Interviewer: The starting design is a nanobody against a bacterial DUF2750 domain-containing protein.

Target: MNPKQIEAVLKLSGHDRYRHFLKVVADKESAWGLYEDGWALAADDDGNPVFPLWPAKEYAALCAVGEWAGYEPSDIDVDELLEELLPSLMERGTRIGIFPSPSEKGVSPELDRFEQELRDELSQYE

Starting nanobody: QVQLVESGGGLVQVGGSLRLSCVVSGSDFSAYNVGWYRQAPGKRREMVADISKKGVKEYAGSVKGRFTISRDNAKKTSYLQMNNVKPEDTGVYYCRLSGSGDYWGQGTQVTVSS

A model of the two together, with the target as the first chain:
């Protein structure tokens, strides 16, 4: 991925970054989190835990600053995301944050809606 | 009846260490995820760390690299090891079980003195 492409994607609105995330993850069949002896969590404005996800390691790496310095991008294949991570987050009441950037919070859809939209995108990618 | 009892709180100096324990009774502990939360005066309760029933760990950004969550299913206990504590770590620390039920402890006070 080249620097101009990264720059252009990062300027997208949260909605457009969310749609971009779905397309890339459906194509590559992997999403990315930040990991160092455990996954990094964010919080929403009410203090609820939010699991951040990125469509590529380059975007996750850009967010490995400040409190997240020293974390490394780590991939989660799409089957693991759908079959293991999402059910676990639902059980714990943890939200997802799709495609945060250094300057903007990620989009936090309902988990069942996110699952449906990702599965729909996967079905279109043949 | 499910009971969660936190202990190990107290006064600790900035840069110091403290280990909190959450002992659980009245449940199949191994079937639950364990979370640690904290609440400072005048602030919302926030998650600090979580360890799933399968042992997957997650940390809030404010504590990663300093706090470590663990569980011992045989002792029905979760631990929160707090290292290099800061004034902003002051608050009441609660453990939580989540799964087929959702249970909270009564909390243990941690006070970080400068």
């Amino acid at each position: 991925m080249n620097p101009k492409q990264i720059e252009a994607v990062l300027k997208l609105s949260g909605h457009d970054r969310y749609r971009h995330f779905l397309k890339v993850v459906a194509d590559k069949e992997s999403a990315w989190g930040l990991y160092e002896d455990g996954w990094a969590l964010a919080a929403d404005d009410d203090g609820n835990p939010v699991f951040p996800l990125w469509p590529a390691k380059e975007y996750a790496a850009l967010c490995a600053v400040g409190e997240w310095a020293g974390y490394e991008p780590s991939d989660i294949d799409v089957d693991e995301l759908l079959e293991e991570l999402l059910p676990s987050l639902m059980e714990r009441g943890t939200r997802i944050g799709i495609f945060p950037s250094p300057s903007e919070k990620g989009v936090s859809p309902e988990l069942d809606r996110f699952e449906q939209e990702l599965r729909d995108e996967l079905s279109q990618y043949e | 009846q499910v009971q969660l009892v936190e202990s190990g709180g107290g006064l600790v100096q900035v840069g110091g260490s403290l280990r909190l324990s959450c002992v659980v009774s009245g449940s199949d502990f191994s079937a639950y995820n364990v979370g640690w939360y904290r609440q400072a005066p005048g602030k919302r309760r926030e998650m600090v760390a979580d360890i799933s029933k399968k042992g997957v760990k997650e940390y809030a950004g404010s504590v990663k690299g300093r706090f470590t969550i663990s569980r011992d299913n045989a002792k029905k206990t979760s631990y929160l090891q707090m290292n290099n504590v800061k004034p902003e770590d002051t608050g009441v620390y609660y453990c939580r079980l989540s799964g087929s039920g959702d249970y909270w402890g009564q909390g243990t006070q941690v006070t970080v003195s400068s």

How does it sit?

Designer: Numbering each chain sequentially, without an antibody scheme, the binder's backbone around Lys57 and Tyr59 hydrogen-bonds to the backbone of target strand residues Trp39 and Leu41. In CDR2, Asp50, Lys53 and Lys54 form salt bridges with the target's helical Arg92, Glu91 and Glu84, respectively. Framework Arg44 pairs with target Asp46. Every structure and binding verdict here is a computed prediction, with nothing measured.

Interviewer: The first trial combines K57M and S100P. Binder Lys57 bonds to target Trp39 through its backbone, while Ser100 in CDR3 has no lasting contact. Tighter, looser or the same?

Designer: Tighter, as predicted, so both swaps enter the parent sequence, the best design so far. Met57 keeps the backbone bond and Pro100 makes no steady contact. The contacts don't explain the gain, and neither swap can take sole credit.

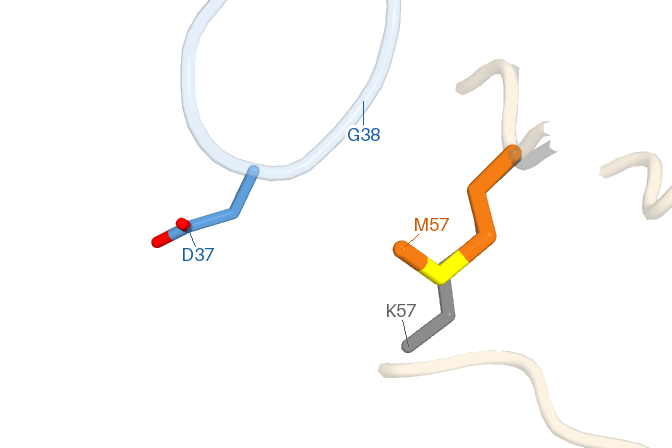
K57M is shown near target Asp37 and Gly38, with the old side chain gray, the new one orange and target residues blue. The close-ups each come from a single predicted structure, whose polar contacts are dashed; some don't hold up in repeat predictions, and the text doesn't count them.

Interviewer: Asn33 in CDR1 hydrogen-bonds to target Glu91 and rests against Arg92. Does N33Y help or harm?

Designer: It harms predicted binding greatly. The variant has no reliable placement, perhaps because tyrosine is too large to fit against the helix.

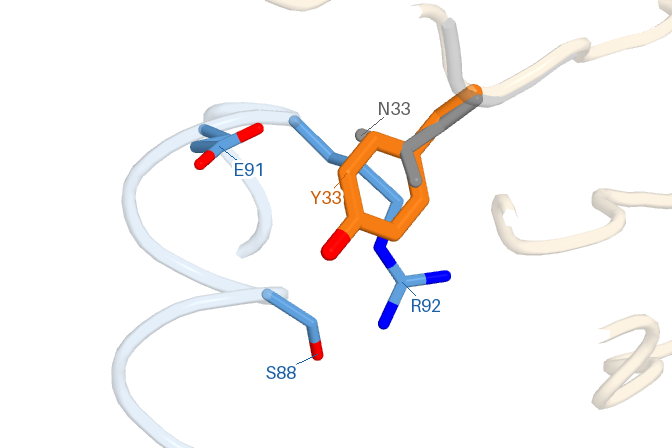
N33Y is shown with target Ser88, Glu91 and Arg92.

Interviewer: Val56 in CDR2 just grazes target Trp39. Would V56D outcompete the parent sequence?

Designer: No, it is predicted to lose badly, with no convincing bound arrangement. A charge beside that aromatic ring may be costly to strip of water.

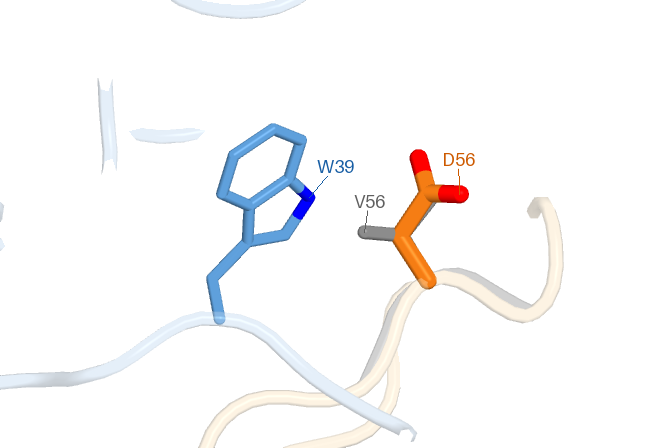
V56D is overlaid on the earlier design's pose beside target Trp39.

Interviewer: Back to binder Asn33, against target Glu91 and Arg92. What's the verdict on N33D?

Designer: Far looser in the prediction, with its position uncertain. Aspartate is about the same size, but it probably replaces a hydrogen-bond donor with a charge that repels Glu91.

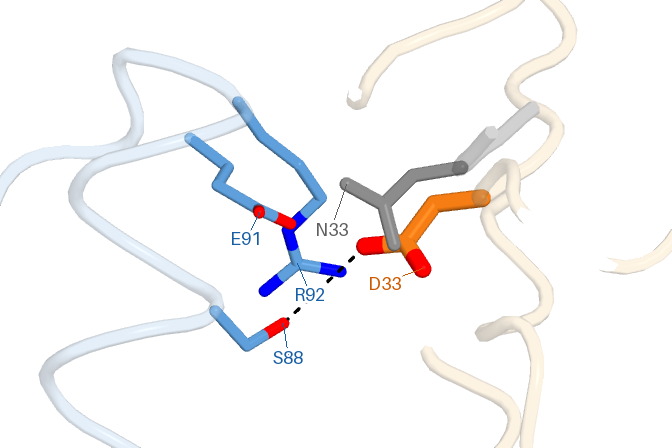
N33D is shown with target Ser88, Glu91 and Arg92.

Interviewer: N33H changes that same asparagine, and comes with G99P in CDR3, where glycine brushes target Glu91. Tell me plainly: help or harm?

Designer: Severe predicted harm, and no dependable pose. Histidine might fit poorly or proline might distort the loop, but this trial can't separate them.

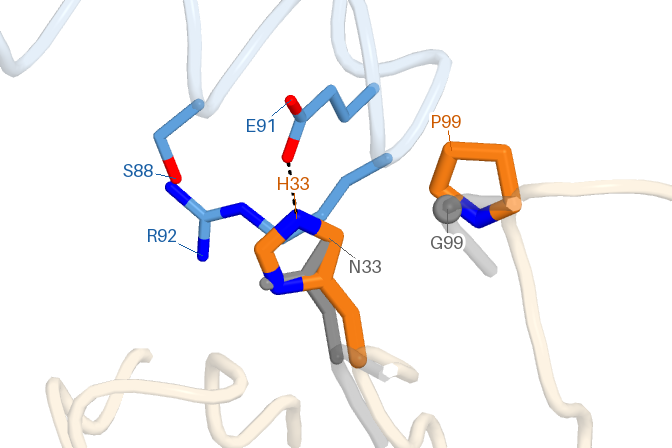
N33H and G99P are shown with target Ser88, Glu91 and Arg92.

Interviewer: Tyr59 in CDR2 lies against target Gly38 and makes backbone bonds to Trp39 and Leu41. Would Y59D beat the parent sequence?

Designer: No, it is expected to lose heavily, and its placement is unresolved. Glycine leaves a flat patch that a ring can cover, which a short, charged aspartate probably cannot do.

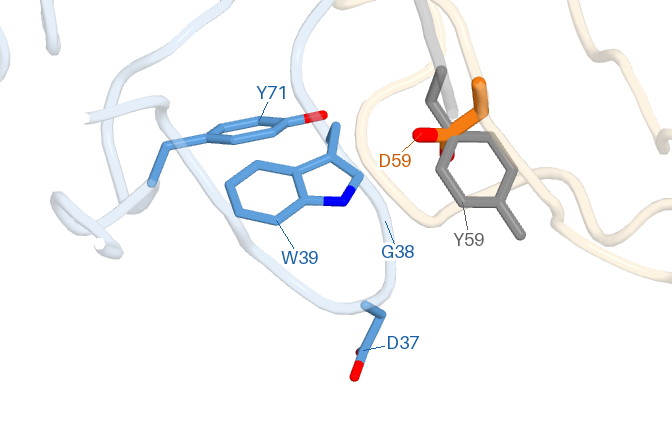
Y59D is shown with target Asp37, Gly38, Trp39 and Tyr71.

Interviewer: And Y59L, replacing that ring over target Gly38 with leucine: tighter, looser or the same?

Designer: Much looser as modelled, again without a trustworthy pose. Hydrophobicity alone seems insufficient, and both swaps suggest a need for tyrosine's flat ring or its hydroxyl.

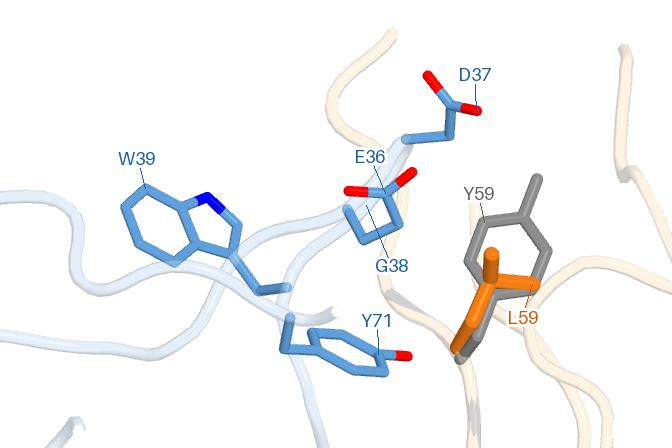
Y59L is shown with target Glu36, Asp37, Gly38, Trp39 and Tyr71.

Interviewer: Glu58 in CDR2 touches target Trp39, Leu41 and Phe51 and forms a salt bridge with Arg92. Does E58A help or harm?

Designer: It helps predicted binding and joins the parent sequence. Ala58 still nestles against Trp39 and Leu41, giving up Phe51 and the salt bridge. Burying a carboxylate among hydrophobic residues may cost more than that bridge repays.

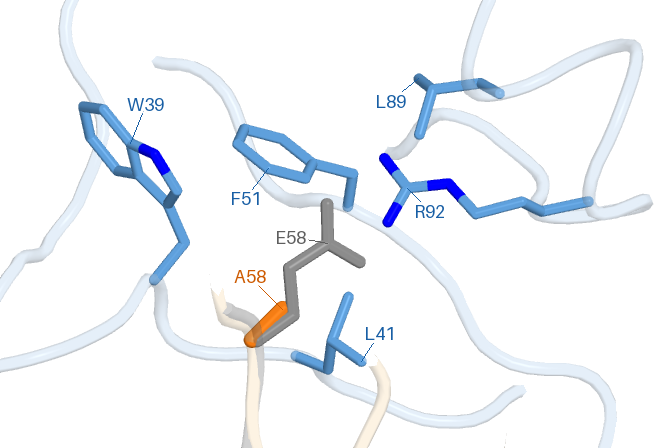
E58A is shown with target Trp39, Leu41, Phe51, Leu89 and Arg92.

Interviewer: Binder Lys53 pairs with target Glu91. Would K53F outcompete the new parent sequence?

Designer: No, it is predicted to fall far behind. Phe53 finds no lasting partner, so the swap apparently surrenders a salt bridge for nothing.

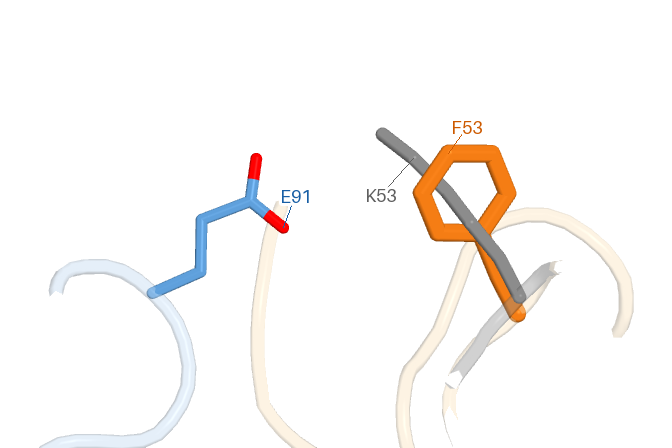
K53F is shown with target Glu91.

Interviewer: Binder Gly99 only skims target Glu91. Your verdict on G99H?

Designer: Far looser by prediction, with no clear way to sit. The loop may need glycine's flexibility or small size, which would also fit the earlier proline variant.

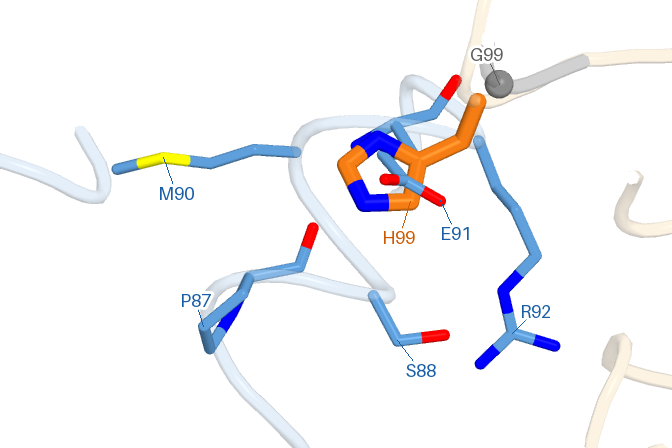
G99H is overlaid on the earlier design's pose near target Pro87, Ser88, Met90, Glu91 and Arg92.

Interviewer: Binder Asp50 and Lys53 pair with target Arg92 and Glu91. Do D50R and K53R together help or harm?

Designer: They harm modelled binding greatly, leaving no credible pose. Arg50 would face Arg92 with a like charge, a likely source of repulsion. K53R preserves charge, but its effect isn't isolated.

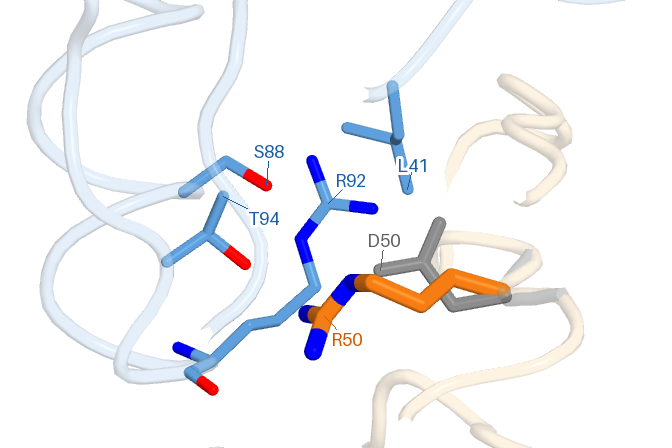
D50R is overlaid on the earlier design's pose near target Leu41, Ser88, Arg92 and Thr94.

Interviewer: Ser52 in CDR2 lightly touches target Ser88 and Arg92. Would S52T win against the parent sequence?

Designer: Yes, it is predicted to, and the swap is carried forward. Thr52 presses against Arg92, its extra methyl group plausibly filling a small gap while the hydroxyl remains.

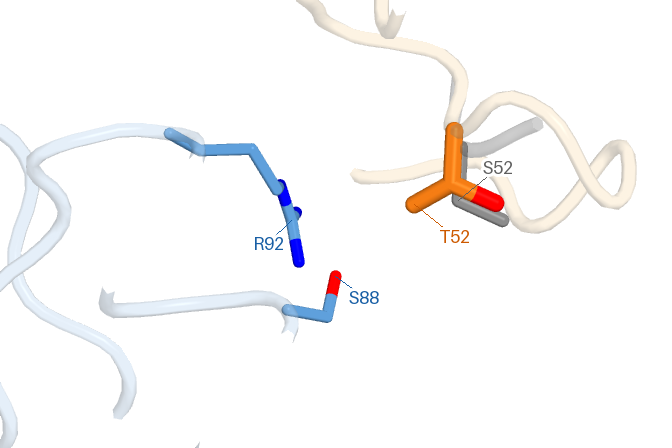
S52T is shown with target Ser88 and Arg92.

Interviewer: Now N33H alone, where binder Asn33 still bonds to target Glu91 and leans on Arg92. Tighter, looser or the same?

Designer: About the same in the prediction, so Asn33 stays. His33 keeps those contacts and adds packing against Glu91. It can donate a hydrogen bond without tyrosine's length or aspartate's charge, which may explain the tolerance. That casts suspicion on G99P in the earlier pair, although the parent sequence has since changed.

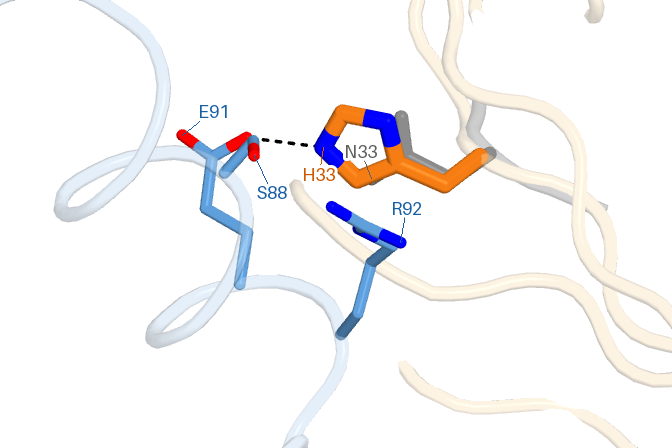
N33H is shown with target Ser88, Glu91 and Arg92.

Interviewer: Binder Met57 has a backbone bond to target Trp39, and Ala58 touches Trp39 and Leu41. Do M57K and A58M help or harm?

Designer: They harm predicted binding substantially. Lys57 keeps the backbone bond, while Met58 leaves Trp39 and contacts target Leu41, Phe51, Leu89 and Arg92. Elsewhere, binder Arg44 trades its salt bridge with target Asp46 for a hydrogen bond to that residue's backbone, and binder Asp50 gains packing against Arg92. The longer side chain at 58 may shift the interface, though losing Met57 could also contribute.

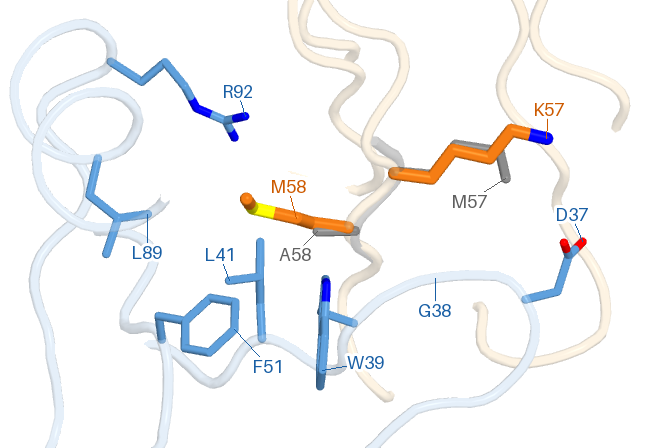
A58M and M57K are shown with target Asp37, Gly38, Trp39, Leu41, Phe51, Leu89 and Arg92.

Interviewer: Binder Met57's steady contact is just that backbone bond to target Trp39. Would M57H outcompete the parent sequence?

Designer: No, it is expected to lose. His57 retains the bond, so the side chain seems to matter in a way the contacts don't reveal.

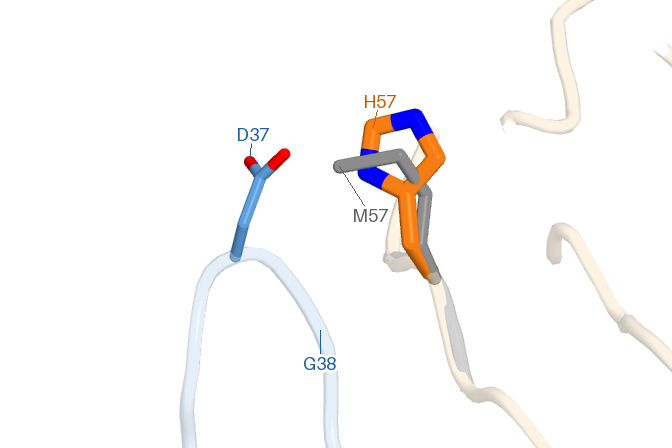
M57H is shown with target Asp37 and Gly38.

Interviewer: Binder Thr52 rests on target Arg92, and Met57 bonds to Trp39. What's the verdict on T52Y with M57I?

Designer: Far looser, as computed. Tyr52 contacts target Ser88, Leu89 and Arg92, while Ile57 keeps the backbone bond and touches Gly38. Binder Met47 and Asp50 gain packing against target Leu41 and Arg92, respectively, but binder Lys54 loses its salt bridge to Glu84. Tyrosine may wedge CDR2 away from the helix despite the added contacts, though neither swap is isolated.

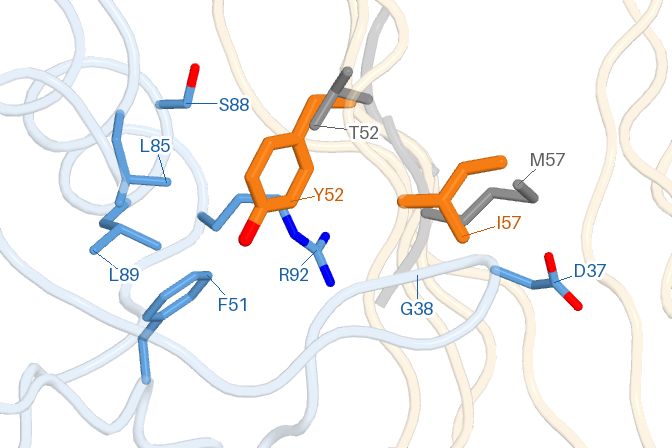
T52Y and M57I are shown with target Asp37, Gly38, Phe51, Leu85, Ser88, Leu89 and Arg92.

Interviewer: Which design comes out best overall?

Designer: The one carrying S52T, K57M, E58A and S100P. It is predicted to bind far better than the start, with a confidently modelled interface.

Final nanobody: QVQLVESGGGLVQVGGSLRLSCVVSGSDFSAYNVGWYRQAPGKRREMVADITKKGVMAYAGSVKGRFTISRDNAKKTSYLQMNNVKPEDTGVYYCRLSGPGDYWGQGTQVTVSS

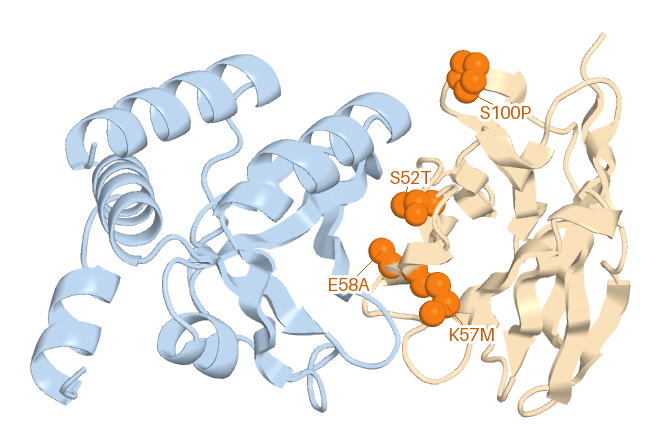
The whole final complex is shown with the target pale blue, the binder pale orange and side chains that differ from the start as orange spheres.

Interviewer: What does this target want from a binder?

Designer: At the target's helical patch, the predictions favor complementary charges: binder Asp50 against Arg92, Lys53 against Glu91 and Lys54 against Glu84. They also favor a compact threonine at binder position 52, a modest hydrogen-bond donor such as asparagine or histidine at 33, and glycine at 99.

Along the target strand, they favor backbone pairing with Trp39 and Leu41, supported by the binder's tyrosine at 59, a small nonpolar alanine at 58 and, less certainly, methionine at 57. Binder Arg44, Met47, Lys64 and Arg96 also make contact, but no swap tests them.

The predictions argue against acidic side chains at binder positions 33, 56, 58 and 59, and against trading Lys53's charge for a ring. The paired swaps also hint at avoiding positive charge at 50 and bulk at 52 or 58, even when that bulk touches more of the target.